User: The target is a bacterial DUF86 domain-containing protein.

Target sequence: MTEKGKKYLSDILMAIDLIENFIADTTDFDLYQKDLKTQSAVERQLVIIGEALNKLKQTESDLSIQNDKQIIGFRNRLVHAYDSIDNAIVWVIVKRHLLELKKEIRELSN

Starting minibinder sequence: GDGDLSDEEFEEFFRSVLSLYAEEQEAKGFSLKEVISILKGLRPPESSPLYPYFMRALAASIVRLEREERRQ

Predicted starting complex, target first:
């Protein structure tokens, strides 16, 4: 793996760790929906993750990443910020898909 | 990945949203009727391009939840 590829993996893991920290006390969607500051912070990290995933795939063409589609695909379909359904989608990404991505990225880093 | 979701994948994504939210409401002790009412509250505006996908996912989720209750 190239040095650039290793950096993108690290950037993804760091961004996931930040999201986990930001939502550590956010126990359910109803709390997330009311917390505009946390929403903004999480959304920024998801943008960073999506960009790093795209760069990683461009740099490491032989890599197959299985758990990135939901993050990249959802971001490509978003039209408006602060829609309640957009927040629900982000919440499901964070609670269900991000953990699977984290596991996969860690395995690629070993 | 090309990063785009098909219509079927987008609908399935909304089913995941509704499943997670239903689980969270069930954990709070809400009844099936209350959970269904709460899920309907996530409905986007009819003008949203997401509306048809959400409404199909909602209908399927209600059927699933009602079926699961009958099996208990």
């Amino acid at each position: 793996m190239t040095e650039k590829g290793k950096k993108y993996l690290s950037d993804i893991l760091m961004a996931i760790d930040l999201i986990e920290n930001f939502i550590a006390d956010t126990t359910d969607f109803d709390l997330y929906q009311k917390d505009l500051k946390t929403q903004s912070a999480v959304e920024r990290q998801l943008v960073i993750i999506g960009e790093a995933l795209n760069k990683l795939k461009q740099t490491e063409s032989d890599l197959s990443i299985q758990n990135d589609k939901q993050i990249i695909g959802f971001r490509n379909r978003l039209v408006h910020a602060y829609d309640s359904i957009d927040n629900a989608i982000v919440w499901v990404i964070v609670k269900r898909h991000l953990l699977e991505l984290k596991k996969e990225i860690r395995e690629l880093s070993n | 990945g090309d990063g785009d979701l098909s219509d079927e994948e987008f609908e399935e994504f909304f089913r995941s949203v509704l499943s997670l939210y239903a689980e969270e409401q069930e954990a709070k002790g809400f009844s099936l009727k209350e959970v269904i009412s709460i899920l309907k509250g996530l409905r986007p505006p009819e003008s949203s391009p997401l509306y048809p996908y959400f409404m199909r996912a909602l209908a399927a989720s209600i059927v699933r939840l009602e079926r699961e209750e009958r099996r208990q």

All structures and binding effects discussed here are computed predictions, not laboratory measurements.

The first round is S16D. The binder's Ser16, in helix 1, makes a backbone hydrogen bond with the target's Arg96. How does the variant fare compared with the starting sequence?

Model: It is predicted to fare better, and it becomes the parent sequence. Asp16 keeps the backbone bond and adds a hydrogen bond to the target's His97. Elsewhere, the binder's Phe13 comes to rest against target His97, and its Leu42 against target Ala88. A carboxylate probably suits this spot because it can accept a hydrogen bond from histidine while lying near a positively charged arginine.

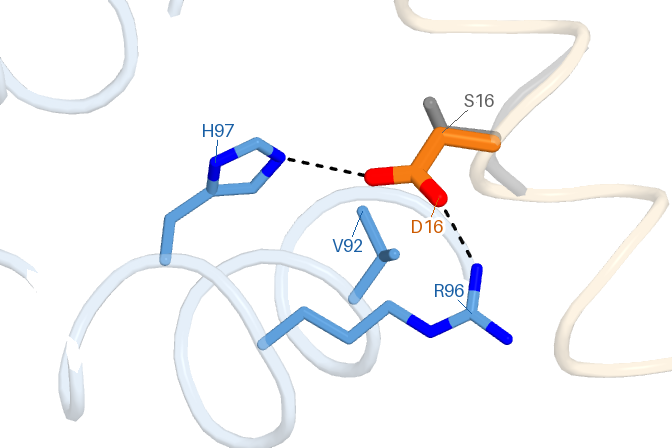
S16D beside target Val92, Arg96 and His97, with the old side chain in gray, the new one in orange and the target's residues in blue. Here and below, any dashes link polar atoms that lie close in one sampled model; the text follows the consensus of the predictions, so the two can differ.

User: Lys28, further along the binder's helix 1, forms salt bridges with target Asp28 and Asp30. Would K28R change binding relative to the parent sequence?

Model: Yes, predicted binding is far weaker, so Lys28 stays. The variant has no reliable placement on the target, which leaves no contacts to explain the result. Arginine preserves the positive charge, so charge alone cannot account for it.

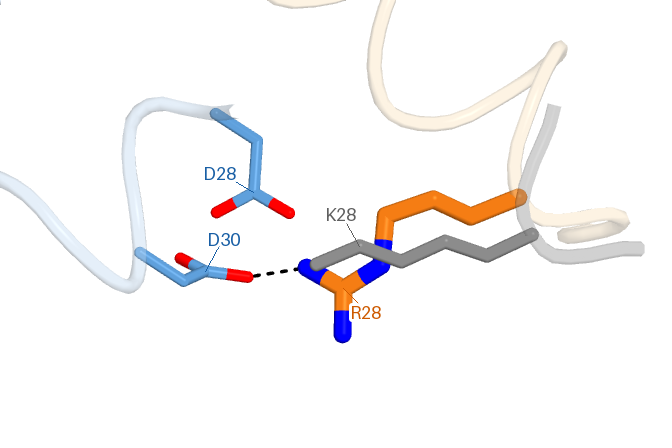
K28R with target Asp28 and Asp30.

User: Tyr21, in the binder's helix 1, lies against target Phe29 and hydrogen-bonds to target Asp30. Is the Y21G variant worse at binding than the parent sequence?

Model: Yes, it is predicted to be far worse and is dropped. No convincing bound arrangement emerges. Glycine removes both the aromatic ring and the hydroxyl, the likely sources of those contacts, and its flexibility may also loosen the helix.

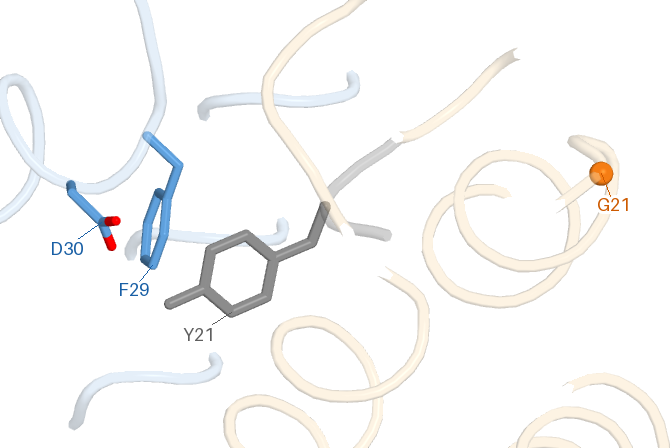
Y21G laid onto the parent's pose, with target Phe29 and Asp30.

User: Leu42, in a binder loop, rests on target Phe29 and Ala88. What is the effect of L42M on binding?

Model: Neutral, by prediction, and the parent keeps Leu42. Met42 only grazes target Ile85 and Ala88. Since looser packing carries no evident cost, this position probably contributes little to the interface.

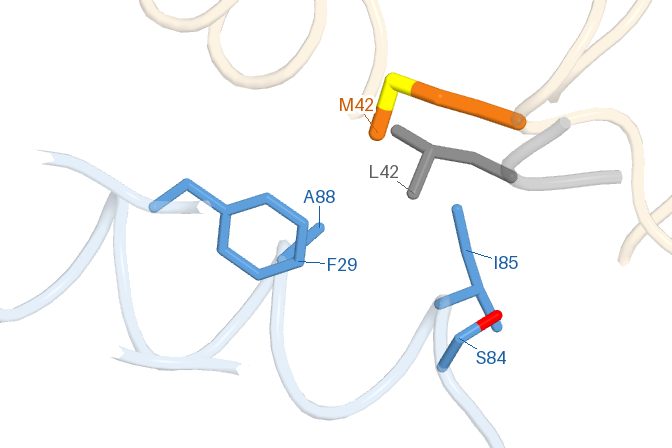
L42M with target Phe29, Ser84, Ile85 and Ala88.

User: The binder's Leu20, in helix 1, sits among target Trp91, Val92, Lys95 and Arg96. Is L20K a gain-of-affinity mutation?

Model: No, it sharply reduces predicted affinity and is not kept. The binder can no longer be placed with confidence. Leucine presumably fits the nonpolar surface offered by tryptophan, valine and the hydrocarbon stems of the basic residues. Lysine would bring a charge onto that surface, next to target side chains that are already positive.

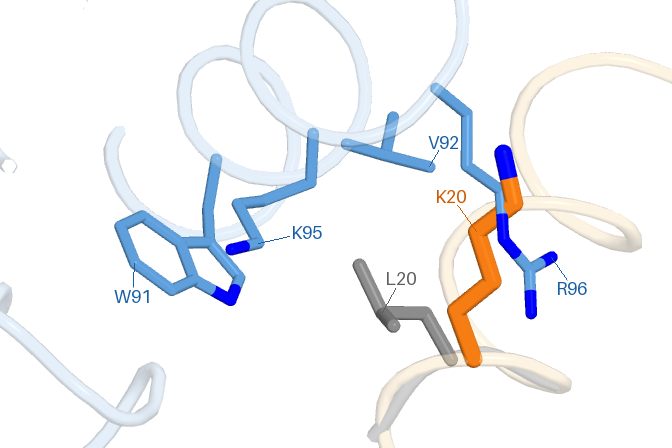
L20K laid onto the parent's pose, with target Trp91, Val92, Lys95 and Arg96.

User: Val17, on the same face of the binder's helix, contacts target Ala88, Ile89 and Val92. Any binding benefit from V17D?

Model: None. It is a large predicted liability, and the parent is unchanged. The modelled complex is too uncertain for its contacts to be read. The likely problem is that aspartate must shed water to enter a hydrophobic patch whose side chains offer neither a countercharge nor a hydrogen bond.

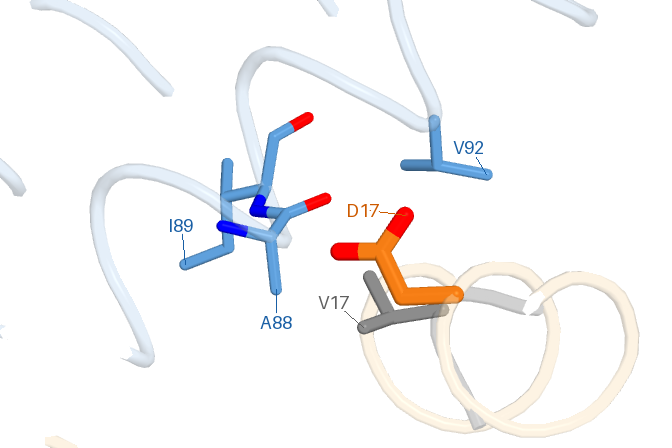
V17D laid onto the parent's pose, with target Ala88, Ile89 and Val92.

User: Gly1 begins the binder's N-terminal loop and has no lasting contact with the target. How does G1D fare against the parent sequence?

Model: It fares about equally in the predictions and is not carried forward. Asp1 just brushes target Lys69. The charges are complementary, but a glancing encounter at a presumably mobile chain end seems to add little.

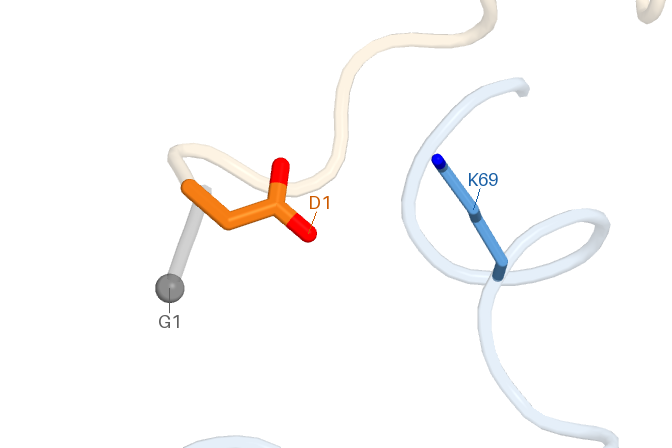
G1D near target Lys69, with the parent binder laid onto the variant's pose.

User: Back at the binder's Val17, against target Ala88, Ile89 and Val92, would V17A leave it binding any differently?

Model: Yes, it is predicted to bind far more strongly, and V17A joins S16D in the parent sequence. Ala17 touches the same target residues. The binder's Pro44 now meets target Asp83 and Ile85, and its Ser48 hydrogen-bonds to that aspartate. Some contacts disappear: binder Phe13 with target Val92, binder Leu42 with target Ala88, and the backbone bond between binder Asp16 and target Arg96.

Alanine favors a helix more than the beta-branched valine does, and its small size may let the binder settle differently. Taken with V17D, this suggests a site suited to a small, nonpolar side chain.

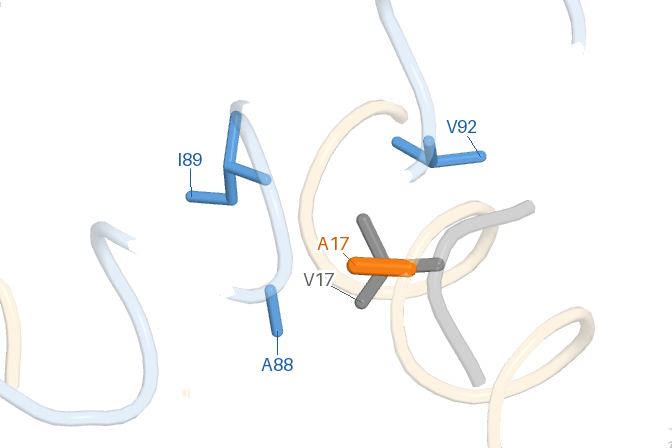
V17A with target Ala88, Ile89 and Val92.

User: The binder's Tyr21 now lies against target Phe29 and Asp30, still hydrogen-bonding to the latter. Is Y21L worse at binding than the parent sequence?

Model: Yes, computed binding is far worse, so Tyr21 stays. Leu21 reaches target Phe29 but not Asp30, which also loses a hydrogen bond from the binder's Gln25. Binder Ala17 comes away from target Ala88 and Ile89. New contacts, including binder Phe13 with target Val92 and binder Glu24 with target Trp91, do not compensate. With both glycine and leucine faring badly, the site appears to need tyrosine's ring, its polar tip or both.

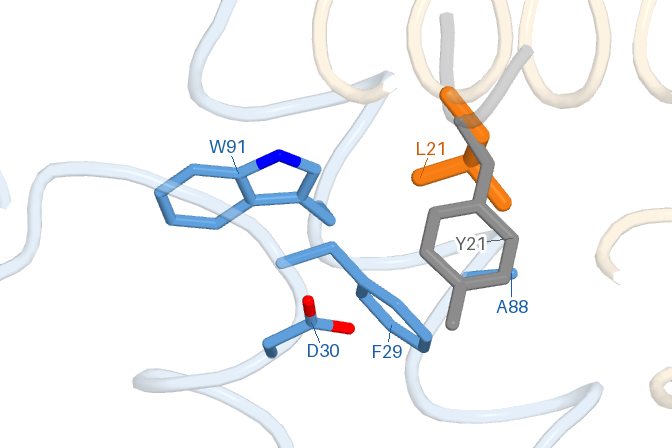
Y21L with target Phe29, Asp30, Ala88 and Trp91.

User: Glu23, in the binder's helix 1, forms a salt bridge with target Arg96. What is the effect of E23W on binding?

Model: Negative, as modelled, and Glu23 is retained. Trp23 finds no stable partner. Although binder Asp16 regains its backbone bond with target Arg96, binder Ala17 loses target Ile89, and the binder's Pro44 and Ser48 lose target Asp83. The mutation probably trades a useful charge pair for a bulky ring with nothing to rest on.

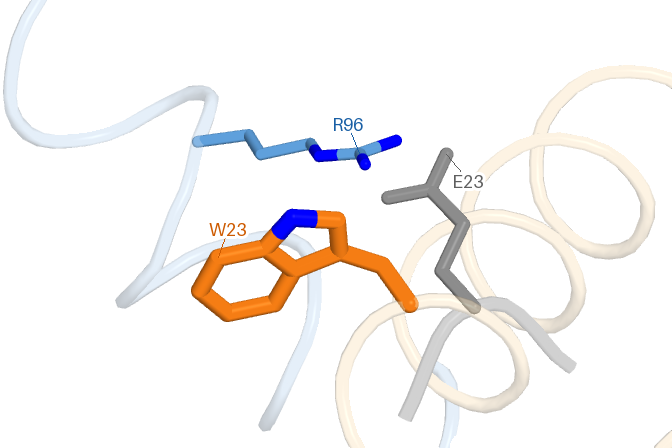
E23W with target Arg96.

User: The binder's Phe13, in helix 1, presses against target Gln70, Ile89 and Ile93. Is F13L a gain-of-affinity mutation?

Model: Yes, predicted affinity improves, and F13L enters the parent sequence. Leu13 keeps those partners and adds target Val92 and His97. The backbone bond between binder Asp16 and target Arg96 returns, while binder Lys28 and Pro45 gain packing against target Asp28 and Asp83, respectively. In exchange, binder Ala17, Gln25 and Leu42 lose their respective contacts with target Ile89, Asp30 and Phe29. Leucine may fit this largely aliphatic surface more comfortably than a broad, rigid ring.

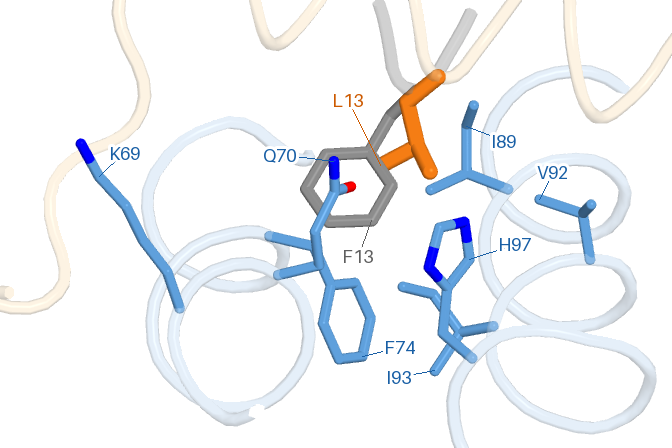
F13L with target Lys69, Gln70, Phe74, Ile89, Val92, Ile93 and His97.

User: The binder's Lys28 leans on target Asp28 and forms salt bridges with it and with target Asp30. Any binding benefit from K28Y?

Model: No benefit and no harm are predicted, so Lys28 remains. Tyr28 hydrogen-bonds to target Asp28 in place of the salt bridges. Among other shifts, binder Ala17 and Leu42 recover target Ile89 and Phe29, respectively, while binder Asp16 loses a salt bridge with target Arg96. A positive charge at binder position 28 therefore seems dispensable in this parent.

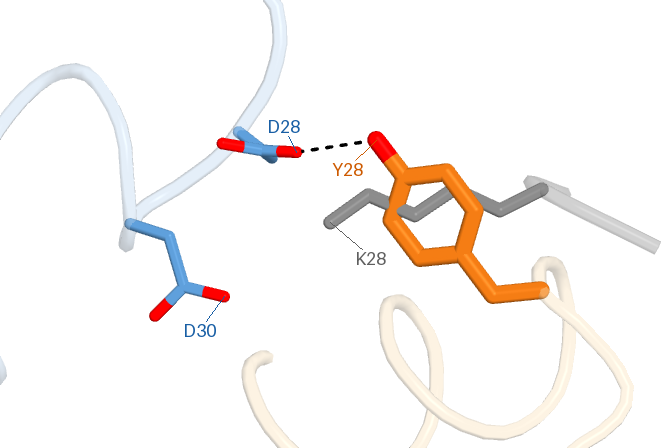
K28Y with target Asp28 and Asp30.

User: Pro44, in a binder loop, rests against target Ile85. How does P44S fare compared with the parent sequence?

Model: It is predicted to fare worse and is set aside. Ser44 still touches target Ile85, but the neighboring binder Pro45 loses contact with target Asp83. Proline restricts the backbone, so it may hold this loop in a shape that suits the target, whereas serine allows more movement.

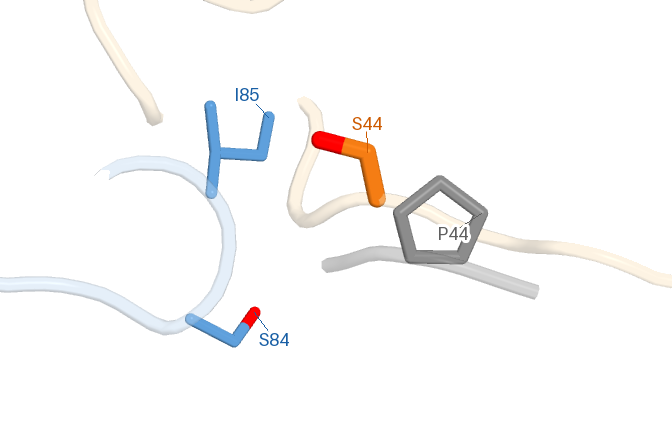
P44S with target Ser84 and Ile85.

User: The binder's Ser19, in helix 1, hydrogen-bonds to target Arg96. Would S19D make it bind any differently?

Model: No, expected binding is essentially the same, and Ser19 stays. Asp19 makes no persistent target contact, and binder Asp16 loses both its backbone bond and its salt bridge with target Arg96. These losses do not explain the even outcome, though they show that another acid near an arginine need not pair with it.

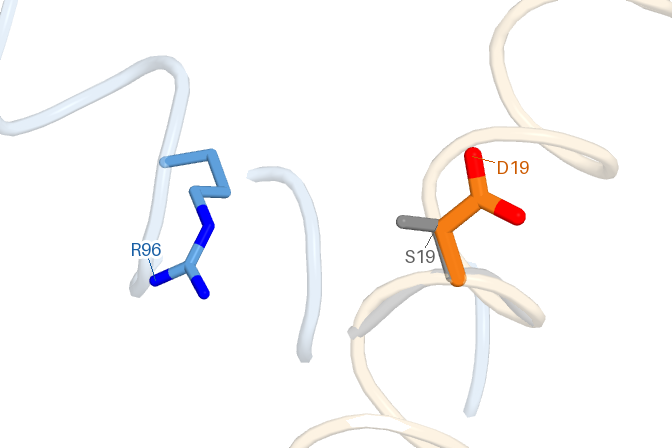
S19D with target Arg96.

User: Asp4, in the binder's N-terminal loop, hydrogen-bonds to target Asn76. Is D4G worse at binding than the parent sequence?

Model: No, it is predicted to be equivalent, and the parent keeps Asp4. Gly4 only skims target Gly73 and Asn76, and the bond between the backbones of binder Gly3 and target Gly73 disappears. Meanwhile, binder Phe10 gains contact with target Ile89, and binder Leu50 with target Arg77. Either that packing offsets the losses or, perhaps, these loop hydrogen bonds are worth little.

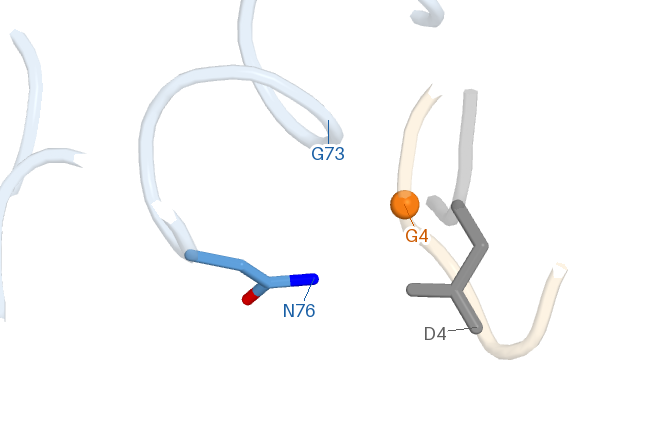
D4G with target Gly73 and Asn76.

User: In the current parent, binder Lys28 still rests on target Asp28 and pairs with the charges of target Asp28 and Asp30. What is the effect of K28R here?

Model: Neutral, according to the prediction, and it is not adopted. Arg28 keeps only the salt bridge with target Asp30. The same mutation is far worse in the parent that lacks V17A and F13L, so those changes may make the interface more tolerant, though neither can be singled out.

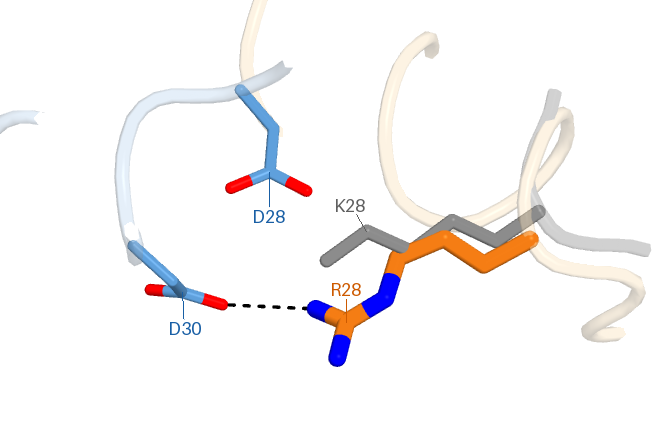
K28R beside target Asp28 and Asp30.

User: Glu9, early in the binder's helix 1, forms a salt bridge with target Lys69. Is E9D a gain-of-affinity mutation?

Model: No, predicted affinity is about unchanged, and Glu9 stays. Asp9 preserves the salt bridge. Binder Phe10 and Leu50 pick up target Ile89 and Arg77, respectively, while binder Leu13 loses target Ile89 and His97. The flexible lysine can probably accommodate either length of acidic side chain.

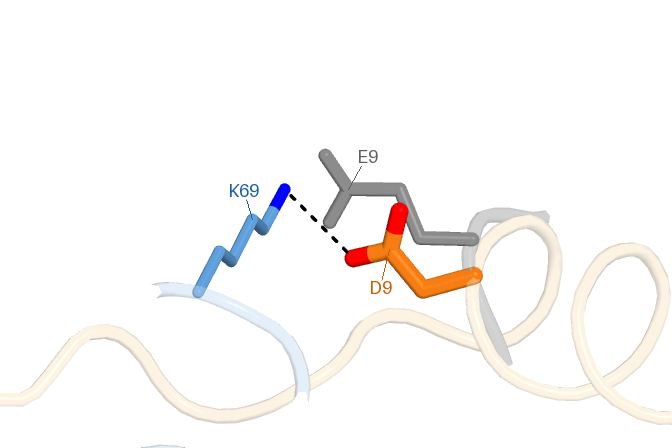
E9D with target Lys69.

User: Which design is best overall?

Model: The F13L/S16D/V17A variant, which is predicted to bind far better than the starting sequence and has a confidently modelled interface.

Its sequence: GDGDLSDEEFEELFRDALSLYAEEQEAKGFSLKEVISILKGLRPPESSPLYPYFMRALAASIVRLEREERRQ

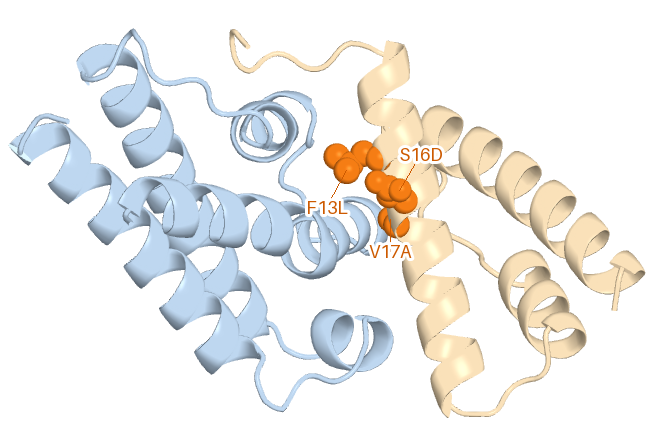
The whole complex, with the target in pale blue, the binder in pale orange and the F13L/S16D/V17A side chains as orange spheres.

User: What does this target want from a binder?

Model: The predictions favor a helix that lays a closely fitted nonpolar face against target Ala88, Ile89, Trp91, Val92 and Ile93. On the binder, that means leucine at 13, alanine at 17 and leucine at 20. Fit appears to matter more than bulk, since smaller nonpolar side chains do better at both 13 and 17.

Around that core, they favor the binder's Tyr21 against target Phe29 and Asp30, its Asp16 beside target Arg96 and His97, and its Glu23 paired with the same arginine. Proline is preferred to serine at binder position 44, next to target Ile85. Binder positions 1, 4, 9, 19 and 42 tolerate the mutations tried without benefiting, while tolerance at 28 depends on the rest of the sequence.

The changes to avoid in the binder, on these predictions, are a charge at 17 or 20, a smaller side chain lacking tyrosine's ring and hydroxyl at 21, a bulky aromatic in place of the acid at 23, and added flexibility at 44.